Engineer: This site on a Trypanosoma ubiquitin-like domain-containing protein mixes hydrophobic side chains with charged groups and exposed backbone. An antibody Fv has to cover the oily parts without stranding the polar ones.

The target: MTEGAAAQKITLRLTAKAGITETLPNMNCDPGETLGQVQARIKKKLKRPVLYLFVMRGSEGFIPTPDQTLESLLHAYAESDGQRELSIAVSTGIFHG

The starting Fv: VH: EVQLVESGGGLVQPGGSLRLSCAASGYTSENDVFNWVRQAPGKGLEWVGRINPYEDFKQYSGKFKGRFTISADTSKNTAYLQMNSLRAEDTAVYYCARQTLIGDTYNLVWGQGTLVTVSS VL: DIQMTQSPSSLSASVGDRVTITCRSSQSLLYDGDINILEWYQQKPGKAPKLLIYKASTLQSGVPSRFSGSGSGTDFTLTISSLQPEDFATYYCFQGLYTPATFGQGTKVEIK

Structure prediction before any mutation:
């Protein structure tokens, strides 16, 4: 009997952008977690009321809707086929610092 | 007072290329964001993309399928739009808009636009 | 992509009228429960757009106080409390939060 698909974790590589000086360690997350849930966890850890998360592909940044799962973002934006990593930039704003 | 001047527009055949420039005068900041927005004759506004040149950060509309590339030269306070494989539907006035944070307000400045005509 | 739908597409009004324009987005623009990332622009023929309102309700410096913005989440309104001759123009809402950034289709305000 096969079990359901194992929840293989997704590694988020966090990068600080304008207004973020804190150290941002990698996060290992369930693929069903949403971007909004990840954002809430980061806000709580940094004790910041407003943060912008960018899914990065090289120098190109994307702000997806918060209801998208990390698995769907991996399929849309991962830099390398087969790698289960997303690059996430964390910022206090995209138009101001 | 900040001013933007677009240049590089003109008449080009389908399949051709153009590079548009948006030169900004005045104050620069690591929070400057340059947007490219276009408007086909008689039509509404359409966002093309933007760049923060100090953070090496870009965003694009996927509509252009990698045909357009945005870049900047901070030493010249200038943003660029490289347009390749141009099509008739790319005919439009191309605007740049620079957003610069000053205190608690946005200082958003638009250029005059530059016309790109793609026609045989 | 986020769709931005304005209503009406055009309207005719007289100087002194109160004008309201609505904008509906296909996704909430209330980012993280805190800030509505929604802008209003005015454009006159042959001219570049001019920013009127940002963050849904904040009046840009130098814009007359007869302009105001309201709304939250998916539904937003631009109001001109007493229309002036210089206000006959096309108005656009814009979301620059989600990628790709998108404009509404525009609302043309014409003299009756």
């Amino acid at each position: 009997m096969t079990e359901g698909a194992a929840a293989q974790k997704i590694t988020l590589r966090l990068t600080a952008k304008a207004g973020i000086t804190e150290t941002l360690p990698n996060m290992n997350c369930d693929p069903g977690e949403t971007l909004g849930q990840v954002q809430a966890r980061i806000k709580k850890k940094l004790k910041r009321p407003v943060l912008y998360l960018f899914v990065m592909r090289g120098s190109e940044g994307f702000i997806p809707t918060p209801d998208q799962t990390l698995e769907s973002l991996l399929h849309a934006y991962a830099e390398s086929d087969g790698q289960r990593e997303l690059s996430i930039a964390v910022s206090t704003g995209i138009f101001h610092g | 007072e900040v001013q933007l001047v677009e240049s590089g527009g003109g008449l080009v055949q389908p399949g051709g290329s153009l590079r548009l420039s948006c030169a900004a005068s005045g104050y620069t900041s690591e929070n400057d964001v340059f947007n490219w927005v276009r408007q086909a004759p008689g039509k509404g506004l359409e966002w093309v993309g933007r760049i923060n040149p100090y953070e090496d950060f870009k965003q694009y509309s996927g509509k252009f399928k990698g045909r357009f590339t945005i870049s900047a030269d901070t030493s010249k306070n200038t943003a660029y739009l490289q347009m390749n494989s141009l099509r008739a539907e790319d005919t439009a006035v191309y605007y740049c808009a620079r957003q610069t944070l000053i205190g608690d307000t946005y200082n958003l400045v638009w250029g005059q636009g530059t016309l790109v005509t793609v026609s045989s | 992509d986020i769709q931005m739908t304005q209503s009406p597409s055009s309207l005719s009004a007289s100087v002194g009228d109160r004008v309201t324009i609505t904008c509906r987005s296909s996704q909430s623009l209330l980012y993280d429960g805190d800030i509505n990332i929604l802008e209003w622009y005015q454009q006159k023929p042959g001219k570049a757009p001019k920013l009127l309102i940002y963050k849904a309700s904040t009046l840009q410096s130098g814009v007359p106080s007869r302009f105001s913005g309201s709304g939250s989440g998916t539904d937003f309104t631009l109001t001109i409390s007493s229309l002036q001759p210089e206000d006959f123009a096309t108005y656009y809402c814009f979301q620059g939060l989600y990628t790709p950034a998108t404009f509404g289709q525009g609302t043309k305000v014409e003299i009756k």

Analyst: Every structure and outcome here is computed, with nothing measured. Numbering is sequential along each chain; antibody residues are marked heavy or light, and the rest are the target's.

Engineer: Take heavy aspartate 56 to leucine, light aspartate 32 to alanine and light leucine 97 to arginine. Light Asp32 forms a salt bridge with Lys43, heavy Asp56 grazes Ser59, and light Leu97 brushes Tyr52 and Ile63.

Analyst: The modelled interaction gets much weaker, and no reliable pose emerges. Removing two negative charges while adding a positive one may be unfavorable near the target's lysines.

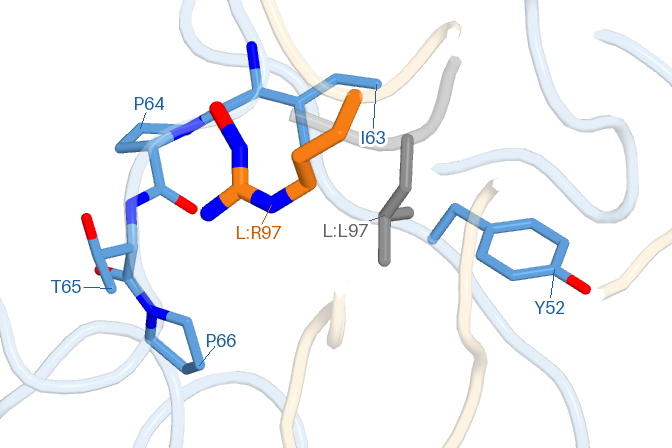
Light leucine 97 to arginine near target Tyr52 and Ile63, with the old side chain gray, the new orange and the target blue. Here and below, any dashes link polar atoms that lie close in one sampled model; only those that persist from model to model count as bonds in the text.

Engineer: What about heavy glutamine 59 to threonine, light tyrosine 31 to phenylalanine and light threonine 99 to leucine? The originals hydrogen-bond to the backbones of Gly61, Leu51 and Ile63 respectively, and the tyrosine also to Gln39.

Analyst: This variant scores far below the start and cannot be placed with confidence. Losing several polar groups together is a plausible cause.

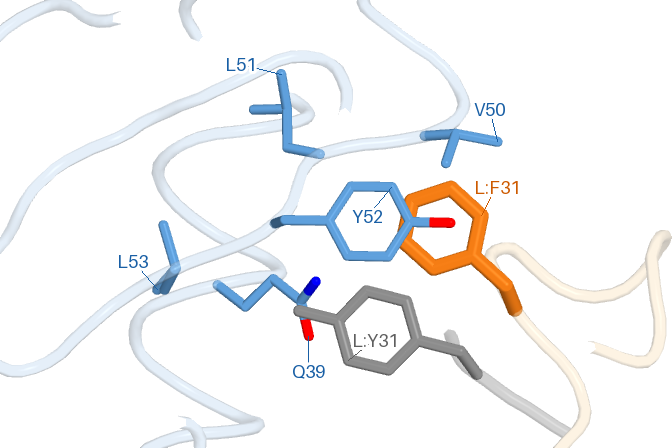
Light tyrosine 31 to phenylalanine, overlaid on the earlier pose near target Gln39 and Leu51.

Engineer: And light tyrosine 31 to lysine, isoleucine 37 to valine and threonine 99 to proline? Besides their hydrogen bonds, the tyrosine lies against Tyr52 and the threonine against Phe62; the isoleucine has no steady partner.

Analyst: It underperforms badly in silico, with no dependable pose. Proline lacks a backbone NH, so it may disrupt the pairing with Ile63.

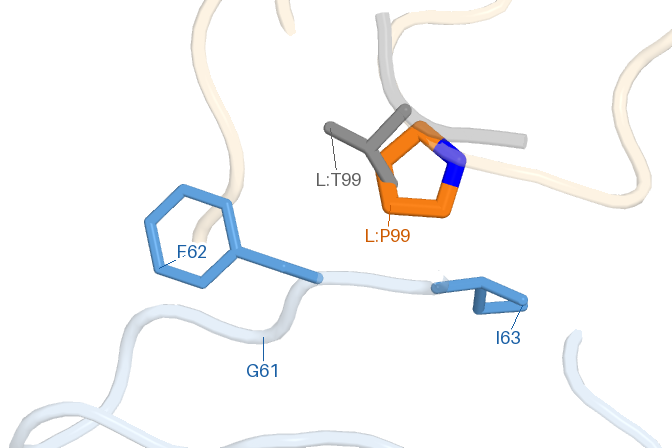
Light threonine 99 to proline, overlaid on the earlier pose near target Phe62 and Ile63.

Engineer: Consider heavy phenylalanine 57 to isoleucine, light aspartate 32 to serine and light threonine 99 to serine. The ring covers Phe54, Met56 and Gly61, while the others hold Lys43 and Ile63.

Analyst: The modelled interaction gets stronger, making this the working design. Heavy Ile57 meets Lys17, Phe54, Met56 and Phe95. Light Ser32 hydrogen-bonds to Gln39 and Lys43, light Ser99 keeps the Ile63 pairing, and light Tyr41 gains a bond to Gly97. Repacking or the new hydrogen bonds could be responsible.

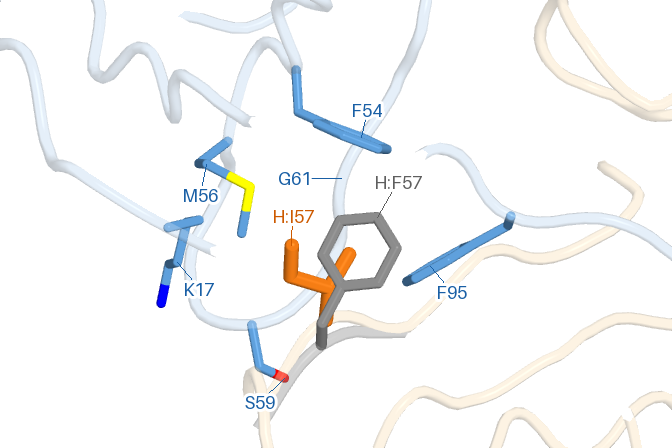
Heavy phenylalanine 57 to isoleucine among target Phe54, Met56 and Phe95.

Engineer: What of heavy glutamine 59 to asparagine, heavy tyrosine 106 to methionine and light serine 99 to glycine? The glutamine contacts Gly61 and Phe95, the tyrosine His96, and the serine Phe62 and Ile63.

Analyst: That scores below the working design. Heavy Met106 still meets His96, but heavy Asn59 loses the Gly61 bond and light Gly99 retains only its backbone pairing. The shorter residues probably lack reach.

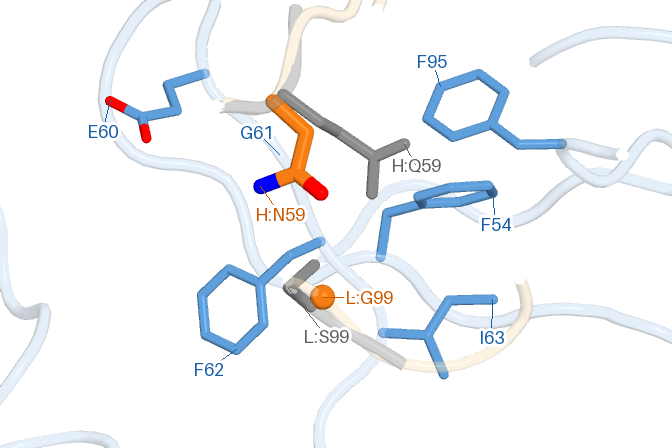
Heavy glutamine 59 to asparagine and light serine 99 to glycine beside target Gly61, Phe62 and Ile63.

Engineer: How about heavy isoleucine 57 to methionine alone, where it touches Lys17, Phe54, Met56 and Phe95?

Analyst: The modelled interaction weakens. Methionine keeps those neighbors, though light Tyr41 loses its Gly97 bond. A stiffer, branched side chain may fit this patch better.

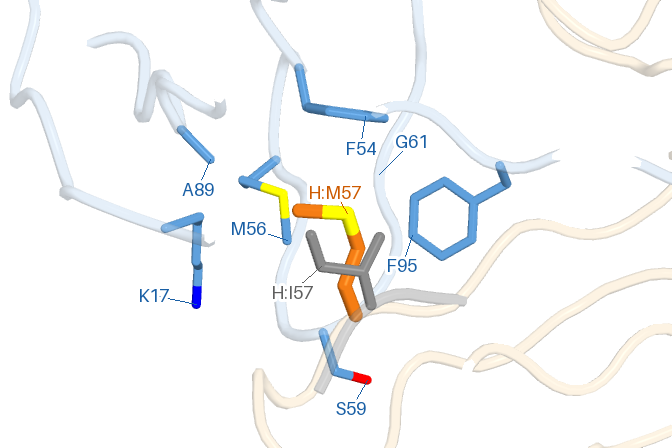
Heavy isoleucine 57 to methionine near target Phe54 and Met56.

Engineer: Suppose that same edit accompanies heavy tyrosine 106 to lysine and light glutamate 39 to tyrosine. Heavy Tyr106 rests on His96, and light Glu39 skims His96 and Gly97.

Analyst: The combination underperforms in silico. Light Tyr39 now lies against both, but heavy Lys106 has no stable contact and heavy Met57 loses Phe95. The methionine, unfavorable alone, may explain some of the drop.

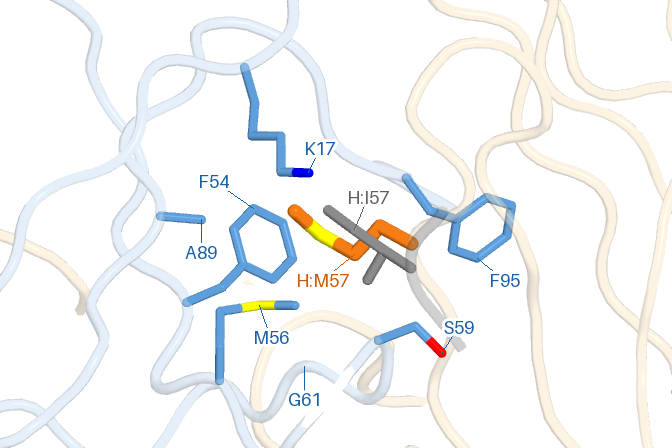
Heavy isoleucine 57 to methionine with target Lys17, Phe54 and Phe95.

Engineer: Then heavy tyrosine 106 to asparagine, light serine 32 to alanine and light glycine 96 to phenylalanine? The tyrosine meets His96, the serine bonds to Gln39 and Lys43, and the glycine hardly reaches Phe95.

Analyst: It scores far below the working design. The pose shifts: light Phe96 contacts Phe95, light Ala32 trades its bonds for contact with Val50, heavy Asn106 disengages, and heavy Gln59 and Gln99 lose hydrogen bonds. Added bulk may displace the antibody, though the missing hydroxyl could also matter.

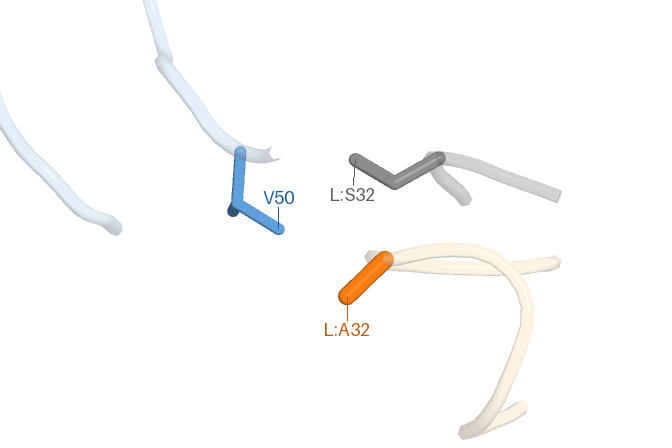
Light serine 32 to alanine near target Val50, with the old binder overlaid on the new pose.

Engineer: Heavy Arg50 sits against Phe95. What does heavy arginine 50 to histidine do?

Analyst: By itself it makes the modelled interaction much weaker, leaving no trustworthy pose. Histidine probably cannot reproduce arginine's long, positively charged surface against the aromatic ring.

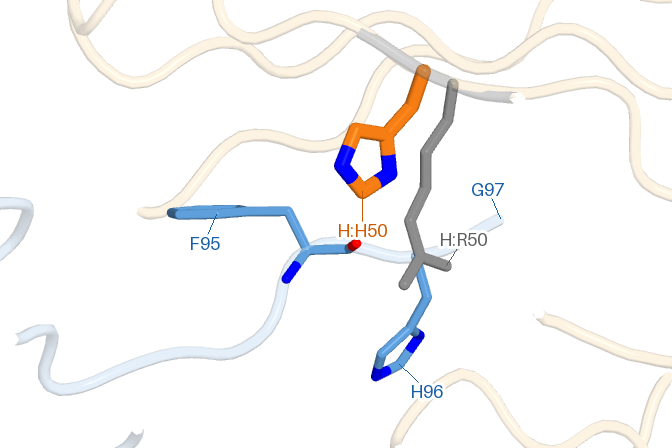
Heavy arginine 50 to histidine near target Phe95 and His96.

Engineer: Take heavy glutamate 55 to leucine, glutamine 99 to glycine and tyrosine 106 to valine. The glutamate hydrogen-bonds to Lys17 and Ala18; the other two contact His96.

Analyst: This underperforms the working design in silico. Heavy Leu55 merely leans on Ala18, while heavy Gly99 and Val106 largely release His96. Lost hydrogen bonds, including light Tyr41's, likely outweigh new packing by heavy Leu101 and Ile102.

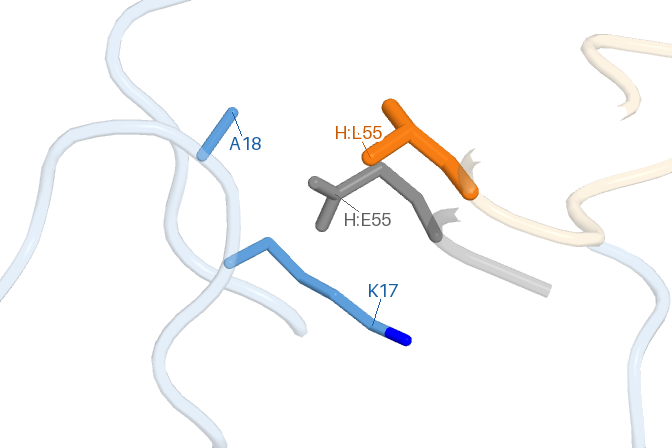
Heavy glutamate 55 to leucine beside target Lys17 and Ala18.

Engineer: What about heavy asparagine 31 to threonine, heavy tyrosine 106 to arginine and light serine 99 to threonine? The asparagine has no regular partner, the tyrosine touches His96, and the serine Phe62 and Ile63.

Analyst: It scores above the working design, and all three edits carry forward. Heavy Thr31 stays unengaged, heavy Arg106 only grazes Phe95, and the restored light Thr99 keeps serine's contacts. These contacts don't explain the gain.

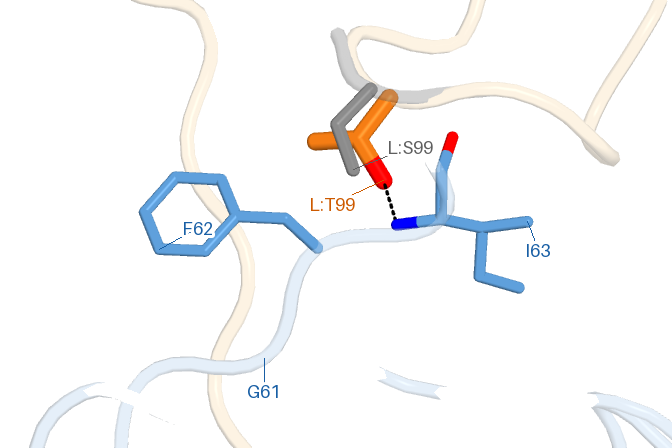
Light serine 99 to threonine beside target Phe62 and Ile63.

Engineer: And heavy asparagine 52 to phenylalanine, in CDR-H2? That asparagine makes no lasting target contact.

Analyst: The variant outperforms in silico and becomes the working design. Heavy Phe52 nestles against Phe54, Ile94 and Phe95, and heavy Gln99 gains a bond to Ile94's backbone. The ring probably buries hydrophobic surface that asparagine leaves uncovered.

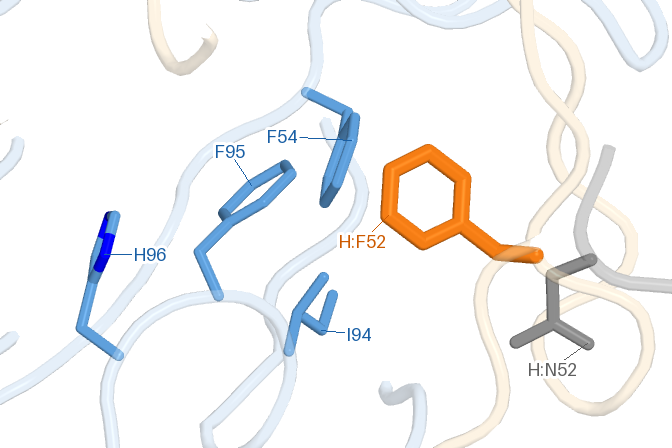
Heavy asparagine 52 to phenylalanine among target Phe54, Ile94 and Phe95.

Engineer: Consider heavy lysine 58 to leucine, heavy leucine 101 to proline and light tyrosine 31 to serine. The lysine's backbone pairs with Ser59 and Gly61, heavy Leu101 touches Gly97, and the tyrosine engages Gln39, Leu51 and Tyr52.

Analyst: It scores about level, so the working design stays. Heavy Leu58 preserves the backbone pairing and adds packing, light Ser31 bonds to Tyr52, and heavy Pro101 makes little contact. Gains and losses may cancel.

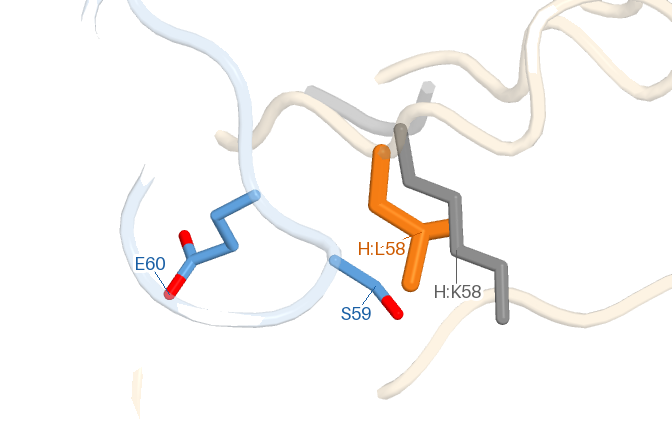
Heavy lysine 58 to leucine beside target Ser59 and Glu60.

Engineer: How about heavy phenylalanine 52 to leucine, glutamate 55 to lysine and leucine 101 to aspartate? The ring covers the Phe54 patch, the glutamate bonds to Lys17, Ala18 and Ser91, and heavy Leu101 meets Gly97.

Analyst: The modelled interaction is far weaker, with no convincing pose. A positive charge beside Lys17 and reduced hydrophobic cover are both possible causes.

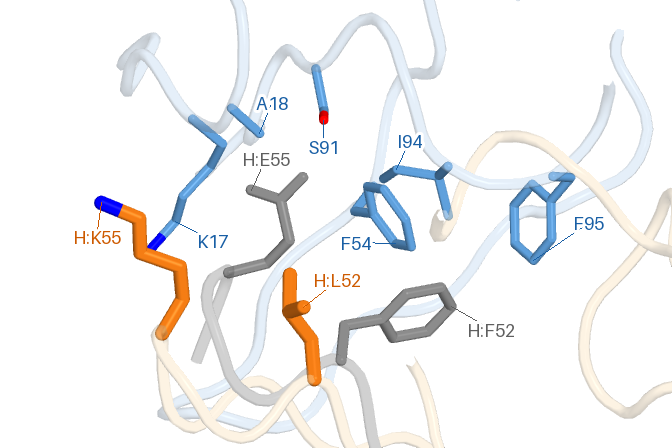
Heavy glutamate 55 to lysine and phenylalanine 52 to leucine, overlaid on the earlier pose near target Lys17 and Phe54.

Engineer: And heavy threonine 31 to asparagine, light isoleucine 37 to asparagine and light glycine 96 to aspartate? The threonine brushes Ile94, the glycine brushes Phe95, and the isoleucine has no steady contact.

Analyst: Performance in silico is essentially unchanged, and the edits are not kept. Light Asn37 hydrogen-bonds to His96, while the other two contact little or nothing. The new bond may only repay the cost of shedding water.

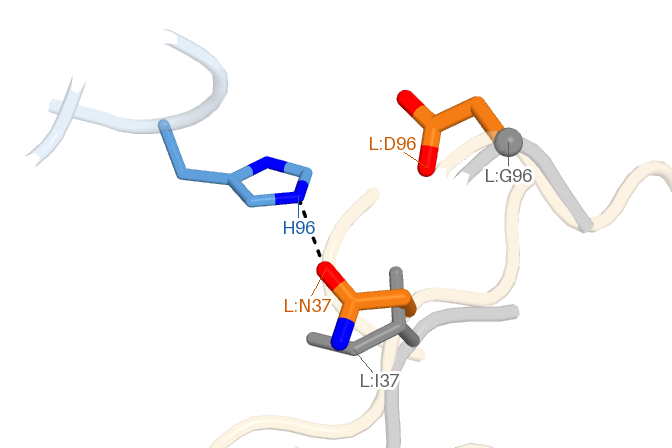
Light isoleucine 37 to asparagine and glycine 96 to aspartate near target His96.

Engineer: Which design is best overall?

Analyst: The one carrying heavy Thr31, Phe52, Ile57 and Arg106 with light Ser32. It scores far above the start, with a confidently predicted interface.

Its sequence: VH: EVQLVESGGGLVQPGGSLRLSCAASGYTSETDVFNWVRQAPGKGLEWVGRIFPYEDIKQYSGKFKGRFTISADTSKNTAYLQMNSLRAEDTAVYYCARQTLIGDTRNLVWGQGTLVTVSS VL: DIQMTQSPSSLSASVGDRVTITCRSSQSLLYSGDINILEWYQQKPGKAPKLLIYKASTLQSGVPSRFSGSGSGTDFTLTISSLQPEDFATYYCFQGLYTPATFGQGTKVEIK

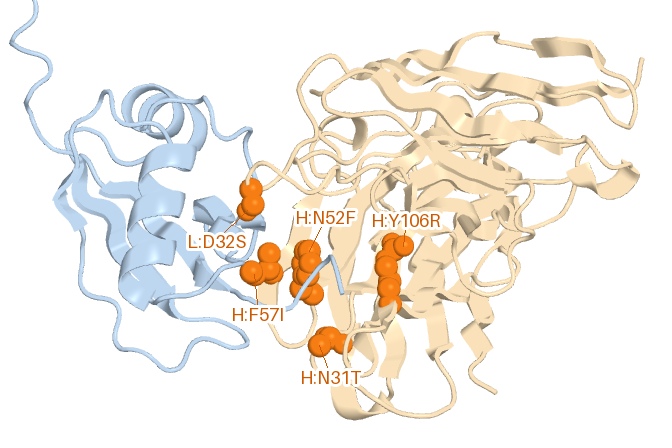
The final complex, target pale blue and binder pale orange, with side chains that differ from the start as orange spheres.

Engineer: So what does this target want from a binder?

Analyst: The predictions favor hydrophobic cover over Phe54, Met56, Ile94 and Phe95, from an aromatic ring at heavy 52 and branched isoleucine at heavy 57, alongside heavy Arg50. Around that core they favor hydrogen bonds to target backbone from heavy Glu55, Gln59 and Gln99, the main chain of heavy 58, and light Thr99. Light Ser32 offers a small polar partner for Lys43, and light Tyr98, never varied, covers Ile63 through Pro66.

They disfavor histidine at heavy 50 and methionine at heavy 57. Less certainly, because those edits come in groups, they argue against stripping the polar rim, placing proline or glycine at light 99, or putting a bulky ring at light 96.